# A helical minibinder against a CHAD domain-containing protein

The site on this CHAD domain-containing protein from a Poribacteria bacterium posed a problem of mixed chemistry. Leucine, isoleucine and aromatic side chains lay close to arginines and acidic residues, so a binder had to cover a nonpolar surface without burying nearby charges unpaired. All structures and binding outcomes here came from computational prediction, and none was tested in an experiment.

Target sequence: METIELKIKGISPDETLESCARQIIVRYFQQMISYKEGAKDGTDIEFVHDMRVASRRLRAAMDNFADCFRERPFKKYYKKIKAITRTMGAVRDLDVLIARFQREEDTLSAVEQTDIHRLIERLQHEREVARKPMLTLFAELEESDFEKEFMEFFSEREFDV

Starting binder, 87 residues: SDEEEEKELKEVIKLLEKKAKKLKKKLKKIKNERQLREALDLFLEIDADSNKMIQDEEVNRILNQAEKEFAEAAKEYERRERRRRRR

This is the structural model for those sequences.
Amino acid sequence: METIELKIKGISPDETLESCARQIIVRYFQQMISYKEGAKDGTDIEFVHDMRVASRRLRAAMDNFADCFRERPFKKYYKKIKAITRTMGAVRDLDVLIARFQREEDTLSAVEQTDIHRLIERLQHEREVARKPMLTLFAELEESDFEKEFMEFFSEREFDV
Amino acid sequence: SDEEEEKELKEVIKLLEKKAKKLKKKLKKIKNERQLREALDLFLEIDADSNKMIQDEEVNRILNQAEKEFAEAAKEYERRERRRRRR
């Protein structure tokens, strides 16, 4: 089975902290990415919610271990993860609001149900608009091979001896 | 159902708290690379157990705290190893 990996053999004994950092960061990145296709599809709102949460956890881990990595490339990747978190915020907010109105409409009068249906339709249109920046960012990341580059930078390296 | 989901959440939180307590004990005893890697494995196990409930605030609080404690212990281990190698 194909895996993303760097052809590096062995881990230097002096890099134990960096090894821990790499394993945690890679795991969190893979978890975040596992939600991306569901977020792109958009029919199950849980994927955007989960991906956003995973992206924040990834950033926290990156903050904890920043000193293990060269600052400039690390900062570039960190900014990309931050951008991913931000693009999903508006979508998440609308998903929550729409779901709340959908859940509450059964408790309303027929006249009020007509009004809330119109509101939900307007919010669903706004959701489609808000998804455009998110989908554009995902497409940019895919075109640039961001996932491959992130994994190459953060995956553990093996040393030939 | 809401009741089934709440029961599952409570079980996950109980499991995470138990493993986080175990992790904290292991972190205090780290003397070598093997023990550090065993602690990392336990932390990653905690993370895996939380995946289905990743949105929950208490689950995230437990994970964030465990991660901070692991990171600090790993940094302290590395500082001690640097001092040992310089002697």
């Amino acid at each position: 089975m194909e895996t993303i990996e760097l052809k590096i053999k062995g881990i230097s004994p002096d890099e134990t902290l960096e090894s821990c950092a790499r394993q945690i960061i890679v795991r969190y990145f893979q978890q975040m990415i596992s939600y991306k296709e569901g977020a792109k599809d958009g029919t199950d709102i849980e994927f955007v919610h989960d991906m956003r949460v995973a992206s924040r956890r990834l950033r926290a881990a990156m903050d904890n271990f920043a000193d293990c990595f060269r600052e400039r490339p690390f900062k570039k990747y960190y900014k990309k993860i931050k951008a991913i978190t931000r693009t999903m915020g508006a979508v998440r907010d609308l998903d929550v609001l729409i779901a709340r109105f959908q859940r509450e409409e059964d408790t309303l009068s027929a006249v009020e149900q007509t009004d809330i249906h119109r509101l939900i339709e307007r919010l669903q249109h706004e959701r489609e608009v808000a998804r455009k920046p998110m989908l554009t960012l995902f497409a940019e990341l895919e075109e640039s091979d961001f996932e491959k580059e992130f994994m190459e930078f953060f995956s553990e390296r093996e040393f030939d001896v | 159902s809401d009741e089934e989901e709440e029961k599952e959440l409570k079980e996950v939180i109980k499991l995470l708290e138990k493993k986080a307590k175990k992790l904290k004990k292991k972190l205090k005893k780290i003397k070598n690379e093997r023990q550090l890697r065993e602690a990392l494995d336990l932390f990653l196990e905690i993370d895996a157990d939380s995946n289905k409930m990743i949105q929950d605030e208490e689950v995230n609080r437990i994970l964030n705290q465990a991660e901070k404690e692991f990171a600090e212990a790993a940094k302290e281990y590395e500082r001690r190893e640097r001092r040992r190698r310089r002697r």

The binder met the target with its second and third helices and the loop between them. Its L40, F43 and F70 gathered around target I24, while its D47 formed salt bridges with target R27 and R57. Each variant was built on the baseline, the best design up to that point, and compared with it.

## Variant 1: Q55L/R85Y

Q55L/R85Y scored below the starting design. In the binder's loop, Q55 had rested against target H49 and hydrogen-bonded to D50. Leucine kept the H49 contact but had no polar group to offer the aspartate. In helix 3, Y85 reached target S12 and P13, where arginine had made no lasting contact. The lost hydrogen bond was a plausible cost, though neither mutation was tested alone.

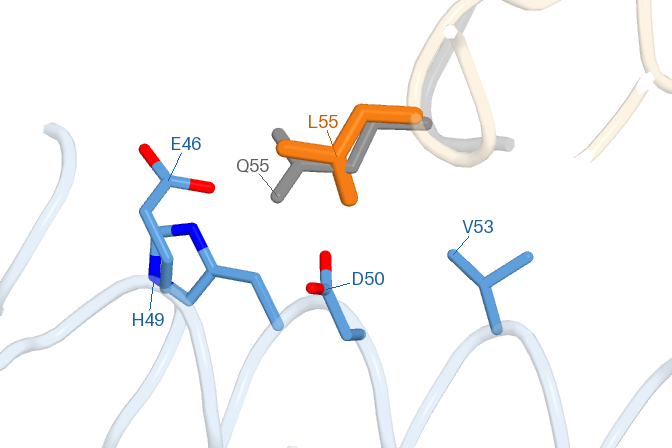
Q55L beside target E46, H49, D50 and V53, with the old side chain in gray, the new one in orange and target residues in blue. Dashes in these pictures mark polar contacts in a single prediction; some don't hold up in repeat predictions, and the text doesn't count them.

## Variant 2: L44A/E67R

With L44A/E67R, predicted binding was much weaker, and the binder could not be placed reliably. L44 in helix 2 had lain against target R27, and E67 in helix 3 had hydrogen-bonded to the backbone of target A61. Alanine removed nonpolar surface, while arginine may have brought positive charge too near target R57. Either could have been responsible.

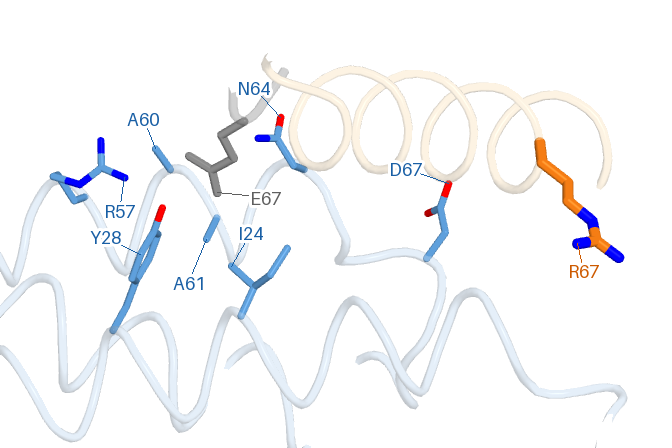
E67R overlaid on the earlier pose, near target Y28, R57, A61 and N64.

## Variant 3: E33R/A74E

E33R/A74E ranked far lower and yielded no dependable model of the complex. Binder E33 in helix 2 had only grazed target T16, and A74 in helix 3 had grazed L17. Such light contacts explained little, although a carboxylate at 74 might have been poorly accommodated beside a leucine.

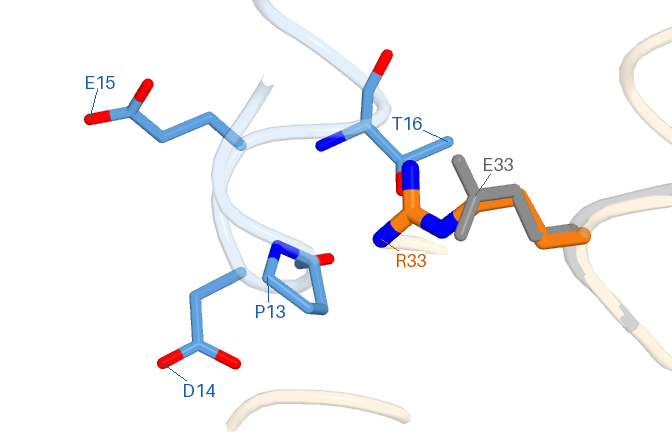
E33R overlaid on the earlier pose, near target P13, D14, E15 and T16.

## Variant 4: L44F/N60Q

L44F/N60Q scored above the starting design and became the baseline. Where leucine had met only target R27, F44 also reached I24, suggesting that the larger ring joined the arginine's aliphatic stem to the neighboring nonpolar patch. Position 60 in helix 3 stayed marginal, exchanging faint contact with target V53 and R57 for faint contact with R56. Elsewhere, binder E33 and L36 gained target I11, while L40 lost C20 and A71 lost N64. The ring was the likelier contributor, but its effect was not isolated.

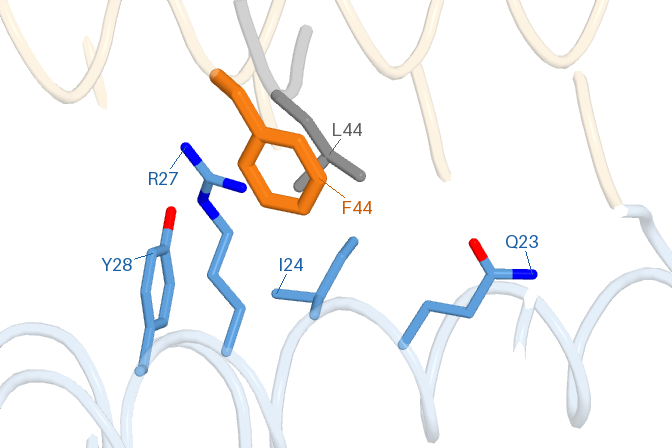
L44F among target Q23, I24, R27 and Y28.

## Variant 5: Q60M/A74I

By the score, Q60M/A74I was far inferior to the new baseline. M60 only brushed target V53, R56 and R57. I74 added target T16 to the L17 contact that alanine had made, but binder L36 lost target C20. A branched side chain at 74 may have wedged the surfaces apart, though losing the polar amide at 60 could also have mattered.

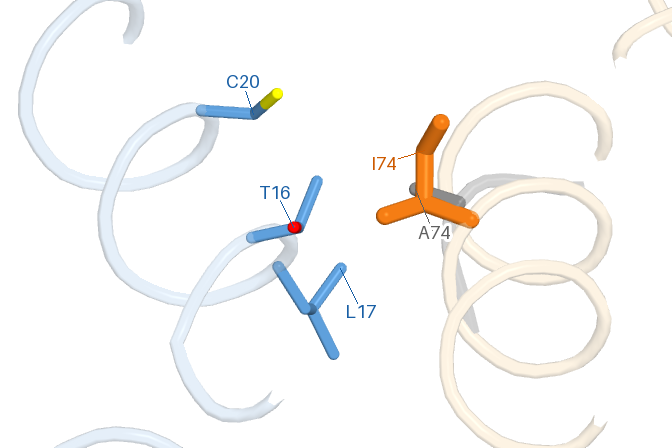
A74I beside target T16, L17 and C20.

## Variant 6: L36V

L36V alone ranked higher and was carried forward. In helix 2, leucine had contacted target I11 and C20, whereas the shorter valine sat against T16. Binder L40 recovered target C20 and A71 recovered N64, while E33 left I11. Trimming this side chain apparently let both helices settle better onto the target.

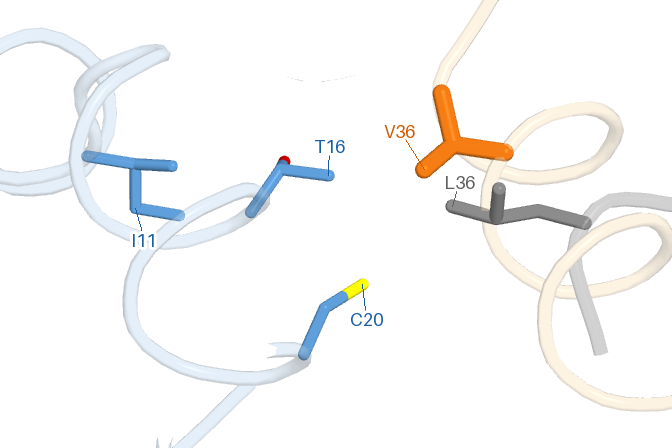
L36V near target I11, T16 and C20.

## Variant 7: A48W/E81I

Predicted binding was weaker for A48W/E81I. Despite its size, W48 in helix 2 did no more than skim target R27, just as alanine had. I81 in helix 3 retained only a trace of the contact between glutamate and target P13. Binder F44 gained a backbone hydrogen bond with R27, but the added hydrophobic side chains seemed to find little to bury themselves against.

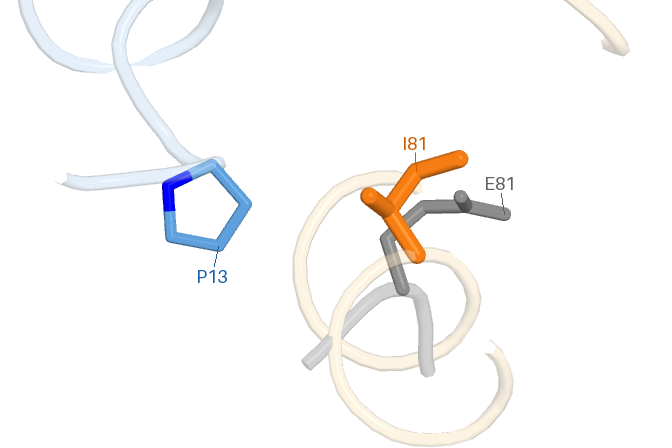
E81I next to target P13.

## Variant 8: F44A/E81M

F44A/E81M scored far below the baseline. F44 had spanned target Q23, I24 and R27, and E81 had touched P13, but neither replacement kept a persistent contact. The binder shifted, with V36 leaving target T16 and L40 leaving Q23 and I24. Both variants with alanine at 44 had fared badly, consistent with a need for bulk there, although each carried a second mutation.

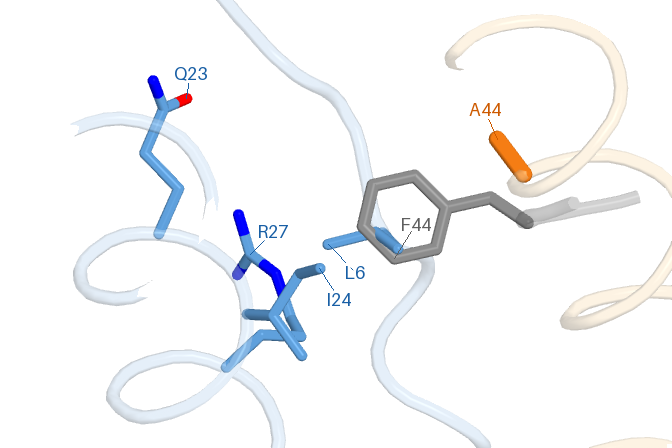
F44A with target L6, Q23, I24 and R27.

## Variant 9: E67F/E78F

The E67F/E78F pair ranked much lower. F67 gave up glutamate's hydrogen bonds to target A61 and N64 and spread over I24, A60, A61, N64 and F65. Further along helix 3, F78 removed a like-charge pairing with target D14 and lay against P13, T16 and L17. Binder N51 gained a hydrogen bond to target Q31, but V36 lost T16, L40 lost Q23 and F70 lost C20. One or both rings may have won their contacts by displacing well-seated neighbors.

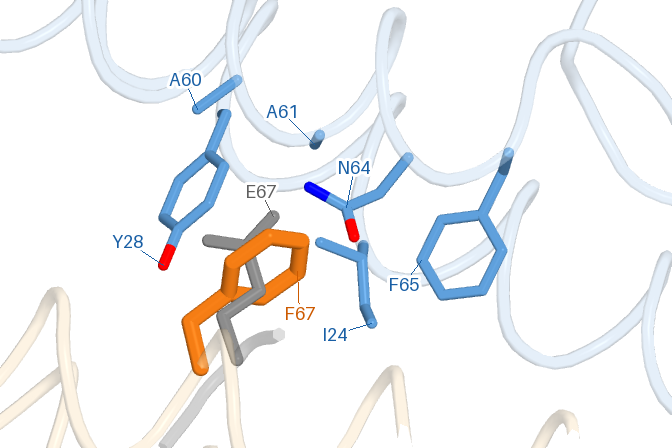
E67F among target I24, Y28, A60, A61, N64 and F65.

## Variant 10: E33Q/A74E

E33Q/A74E was far inferior by the score, and its position on the target was uncertain. Binder E33 had rested on target T16, with A74 just reaching L17. Glutamine was a mild substitute for glutamate, and A74E had now appeared in two variants with no reliable placement. Suspicion therefore fell on the added size and charge at 74, although position 33 had changed both times too.

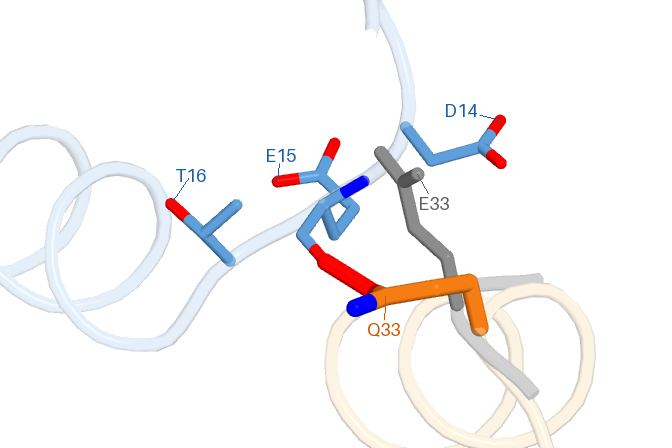
E33Q near target D14, E15 and T16.

## Variant 11: Y77K/R82Q

Y77K/R82Q scored below the baseline, and the binder adopted a different pose. In helix 3, Y77 had leaned on target T16, and R82 had formed a salt bridge with D14. Q82 held no regular contact, while K77 paired with target D115, outside the original site. That new salt bridge belonged to another arrangement and was no evidence of a better fit in the old one.

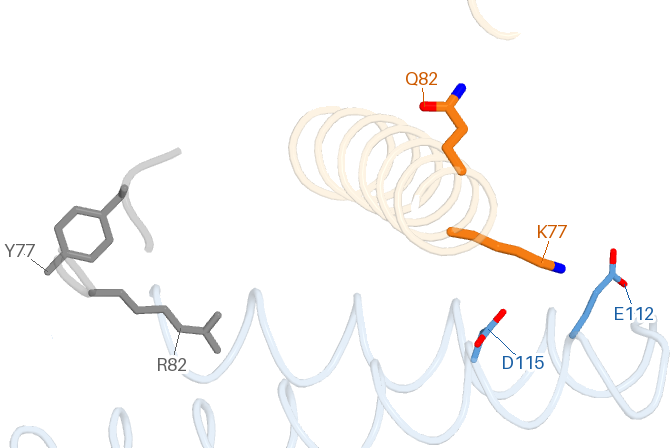
Y77K/R82Q near target E112 and D115, with the old binder overlaid on the new pose.

## Variant 12: R37I/A71L

For R37I/A71L, predicted binding was much weaker, with no trustworthy pose. R37 in helix 2 had been only lightly engaged with target S19 and Q23, whereas A71 in helix 3 had nestled against N64 and F65. A space that suited a methyl group may have been too tight for leucine, though a cost from R37I could not be excluded.

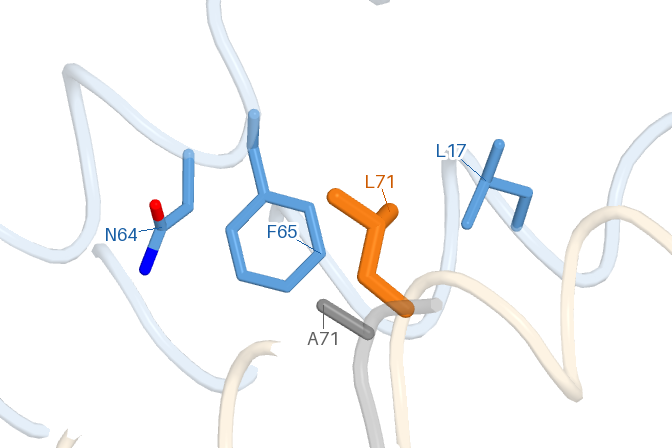
A71L beside target L17, N64 and F65.

## Variant 13: F43H/R82L

F43H/R82L ranked far lower, and no well-defined complex emerged. In the baseline, F43 in helix 2 had lightly touched target I24 and Y28, and R82 had paired with D14. Histidine put a more polar ring in largely nonpolar surroundings, and leucine could not form the salt bridge. This variant alone could not separate the two effects.

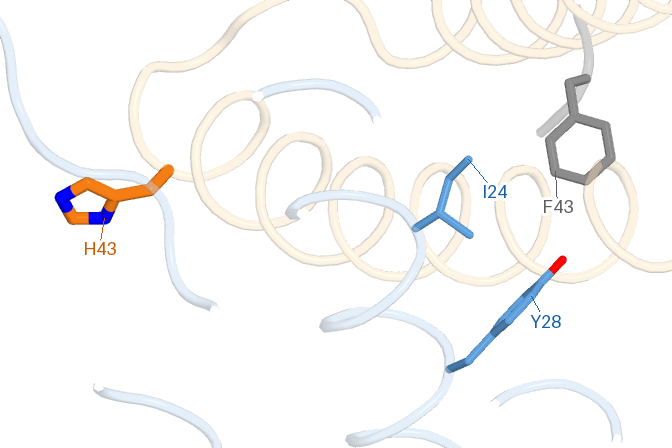
F43H overlaid on the earlier pose, beside target I24 and Y28.

## Variant 14: R82Y/R85Y

R82Y/R85Y scored about level with the baseline and was not retained. Neither tyrosine engaged the target consistently, so the R82 salt bridge to target D14 and the R85 contact with P13 both disappeared at little apparent cost. This suggested that the end of helix 3 was tolerant, and pointed to Y77K, F43H and, more tentatively, Q55L as the costly mutations in their earlier pairs.

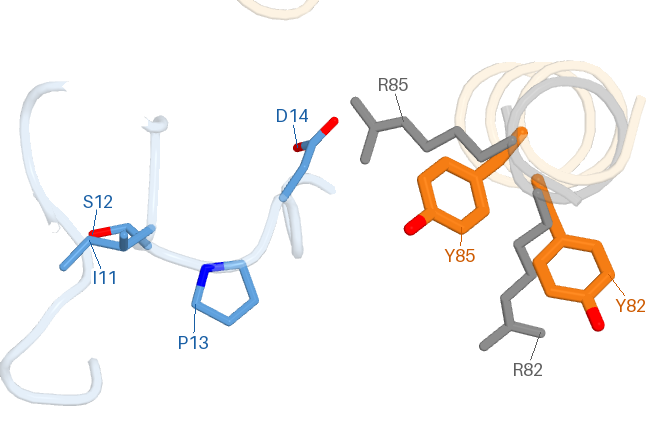
R82Y/R85Y near target I11, S12, P13 and D14.

## Variant 15: I54L

The single mutation I54L scored far below the baseline. From the binder's loop, isoleucine had contacted both target V53 and R57. Leucine kept only V53, and binder A71 also lost target N64. Because the two residues are isomers of similar hydrophobicity, shape was the likely cause: branching close to the backbone seemed to fit this surface better.

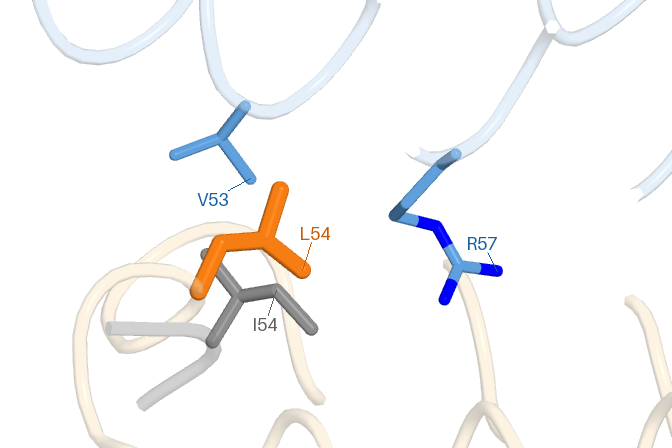
I54L against target V53 and R57.

## Variant 16: E67M/R87Q

E67M/R87Q was superior by the score and replaced the baseline. Methionine gave up the hydrogen bonds to target A61 and N64, and settled against Y28 and A61. Binder F43 made firmer contact with target I24, while S50 and N51 gained hydrogen bonds to R57 and Q31, respectively. The terminal residue 87 stayed clear of the target before and after, making M67 the likelier source of the gain. A flexible nonpolar chain may have filled this space without the charge of glutamate or arginine, or the rigid bulk of phenylalanine.

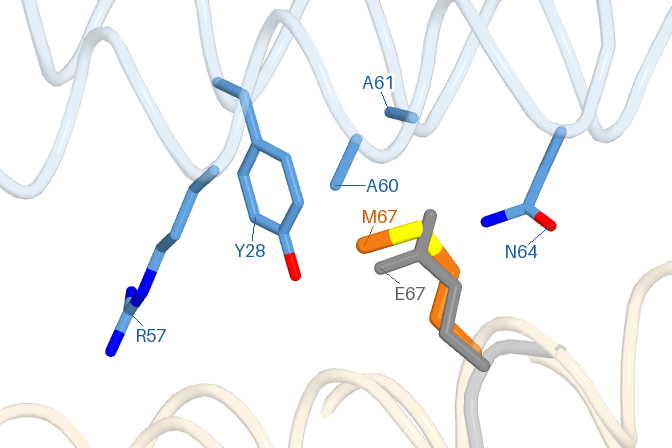
E67M among target Y28, R57, A60, A61 and N64.

## Variant 17: Q60E

Q60E left predicted binding essentially unchanged, so glutamine stayed. In this baseline, Q60 had touched target V53 and hydrogen-bonded to R57. Glutamate formed a salt bridge with R57 instead, while binder F43 lost target Y28. With binder D47 already paired to that arginine, another negative charge may have had little to add.

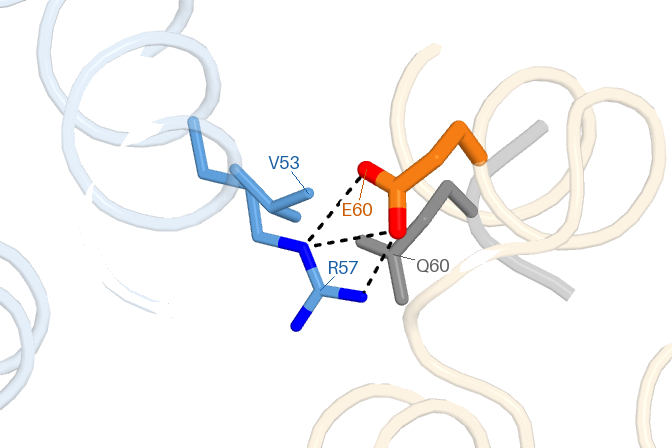
Q60E beside target V53 and R57.

## The final design and what the target wanted

The best design was variant 16, which carried L36V/L44F/N60Q/E67M/R87Q. It ranked far higher than the starting binder, and its interface was predicted with confidence.

Final sequence: SDEEEEKELKEVIKLLEKKAKKLKKKLKKIKNERQVREALDLFFEIDADSNKMIQDEEVQRILNQAMKEFAEAAKEYERRERRRRRQ

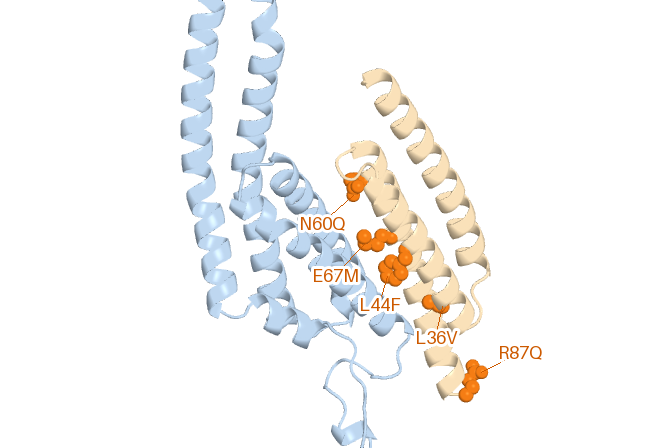
The final complex, with the target in pale blue, the binder in pale orange and the side chains changed from the start as orange spheres.

The predictions favored a closely fitted nonpolar center. Binder L40, F43, F44 and F70 surrounded target I24, with F44 extending to Q23 and R27, and F70 to C20 and F65. Large hydrophobic residues suited these positions, while flexible methionine at 67 suited target Y28 and A61. Smaller residues were favored nearby: valine at 36 against target T16 and, on the evidence of paired mutations only, alanine at 71 and 74. The loop needed the shape of isoleucine at 54 against target V53 and R57.

Polar partners bordered this center in the final model. Binder D47 bridged target R27 and R57, and S50, N51 and Q60 also hydrogen-bonded to R57, with glutamate serving about as well at 60. N51 reached target Q31, and Q55 bonded to E46 and D50. These were mostly features of the model, since 47, 50 and 51 were never varied.

The clearest predicted penalty was for leucine at 54. Paired mutations also argued against shrinking 44, making 43 polar, enlarging 71 or 74, placing arginine or phenylalanine at 67, and replacing Y77 with lysine. Added hydrophobic surface at 48, 81, 82 or 85 brought no evident gain. Overall, the predictions favored side chains that filled the available space while leaving their neighbors seated.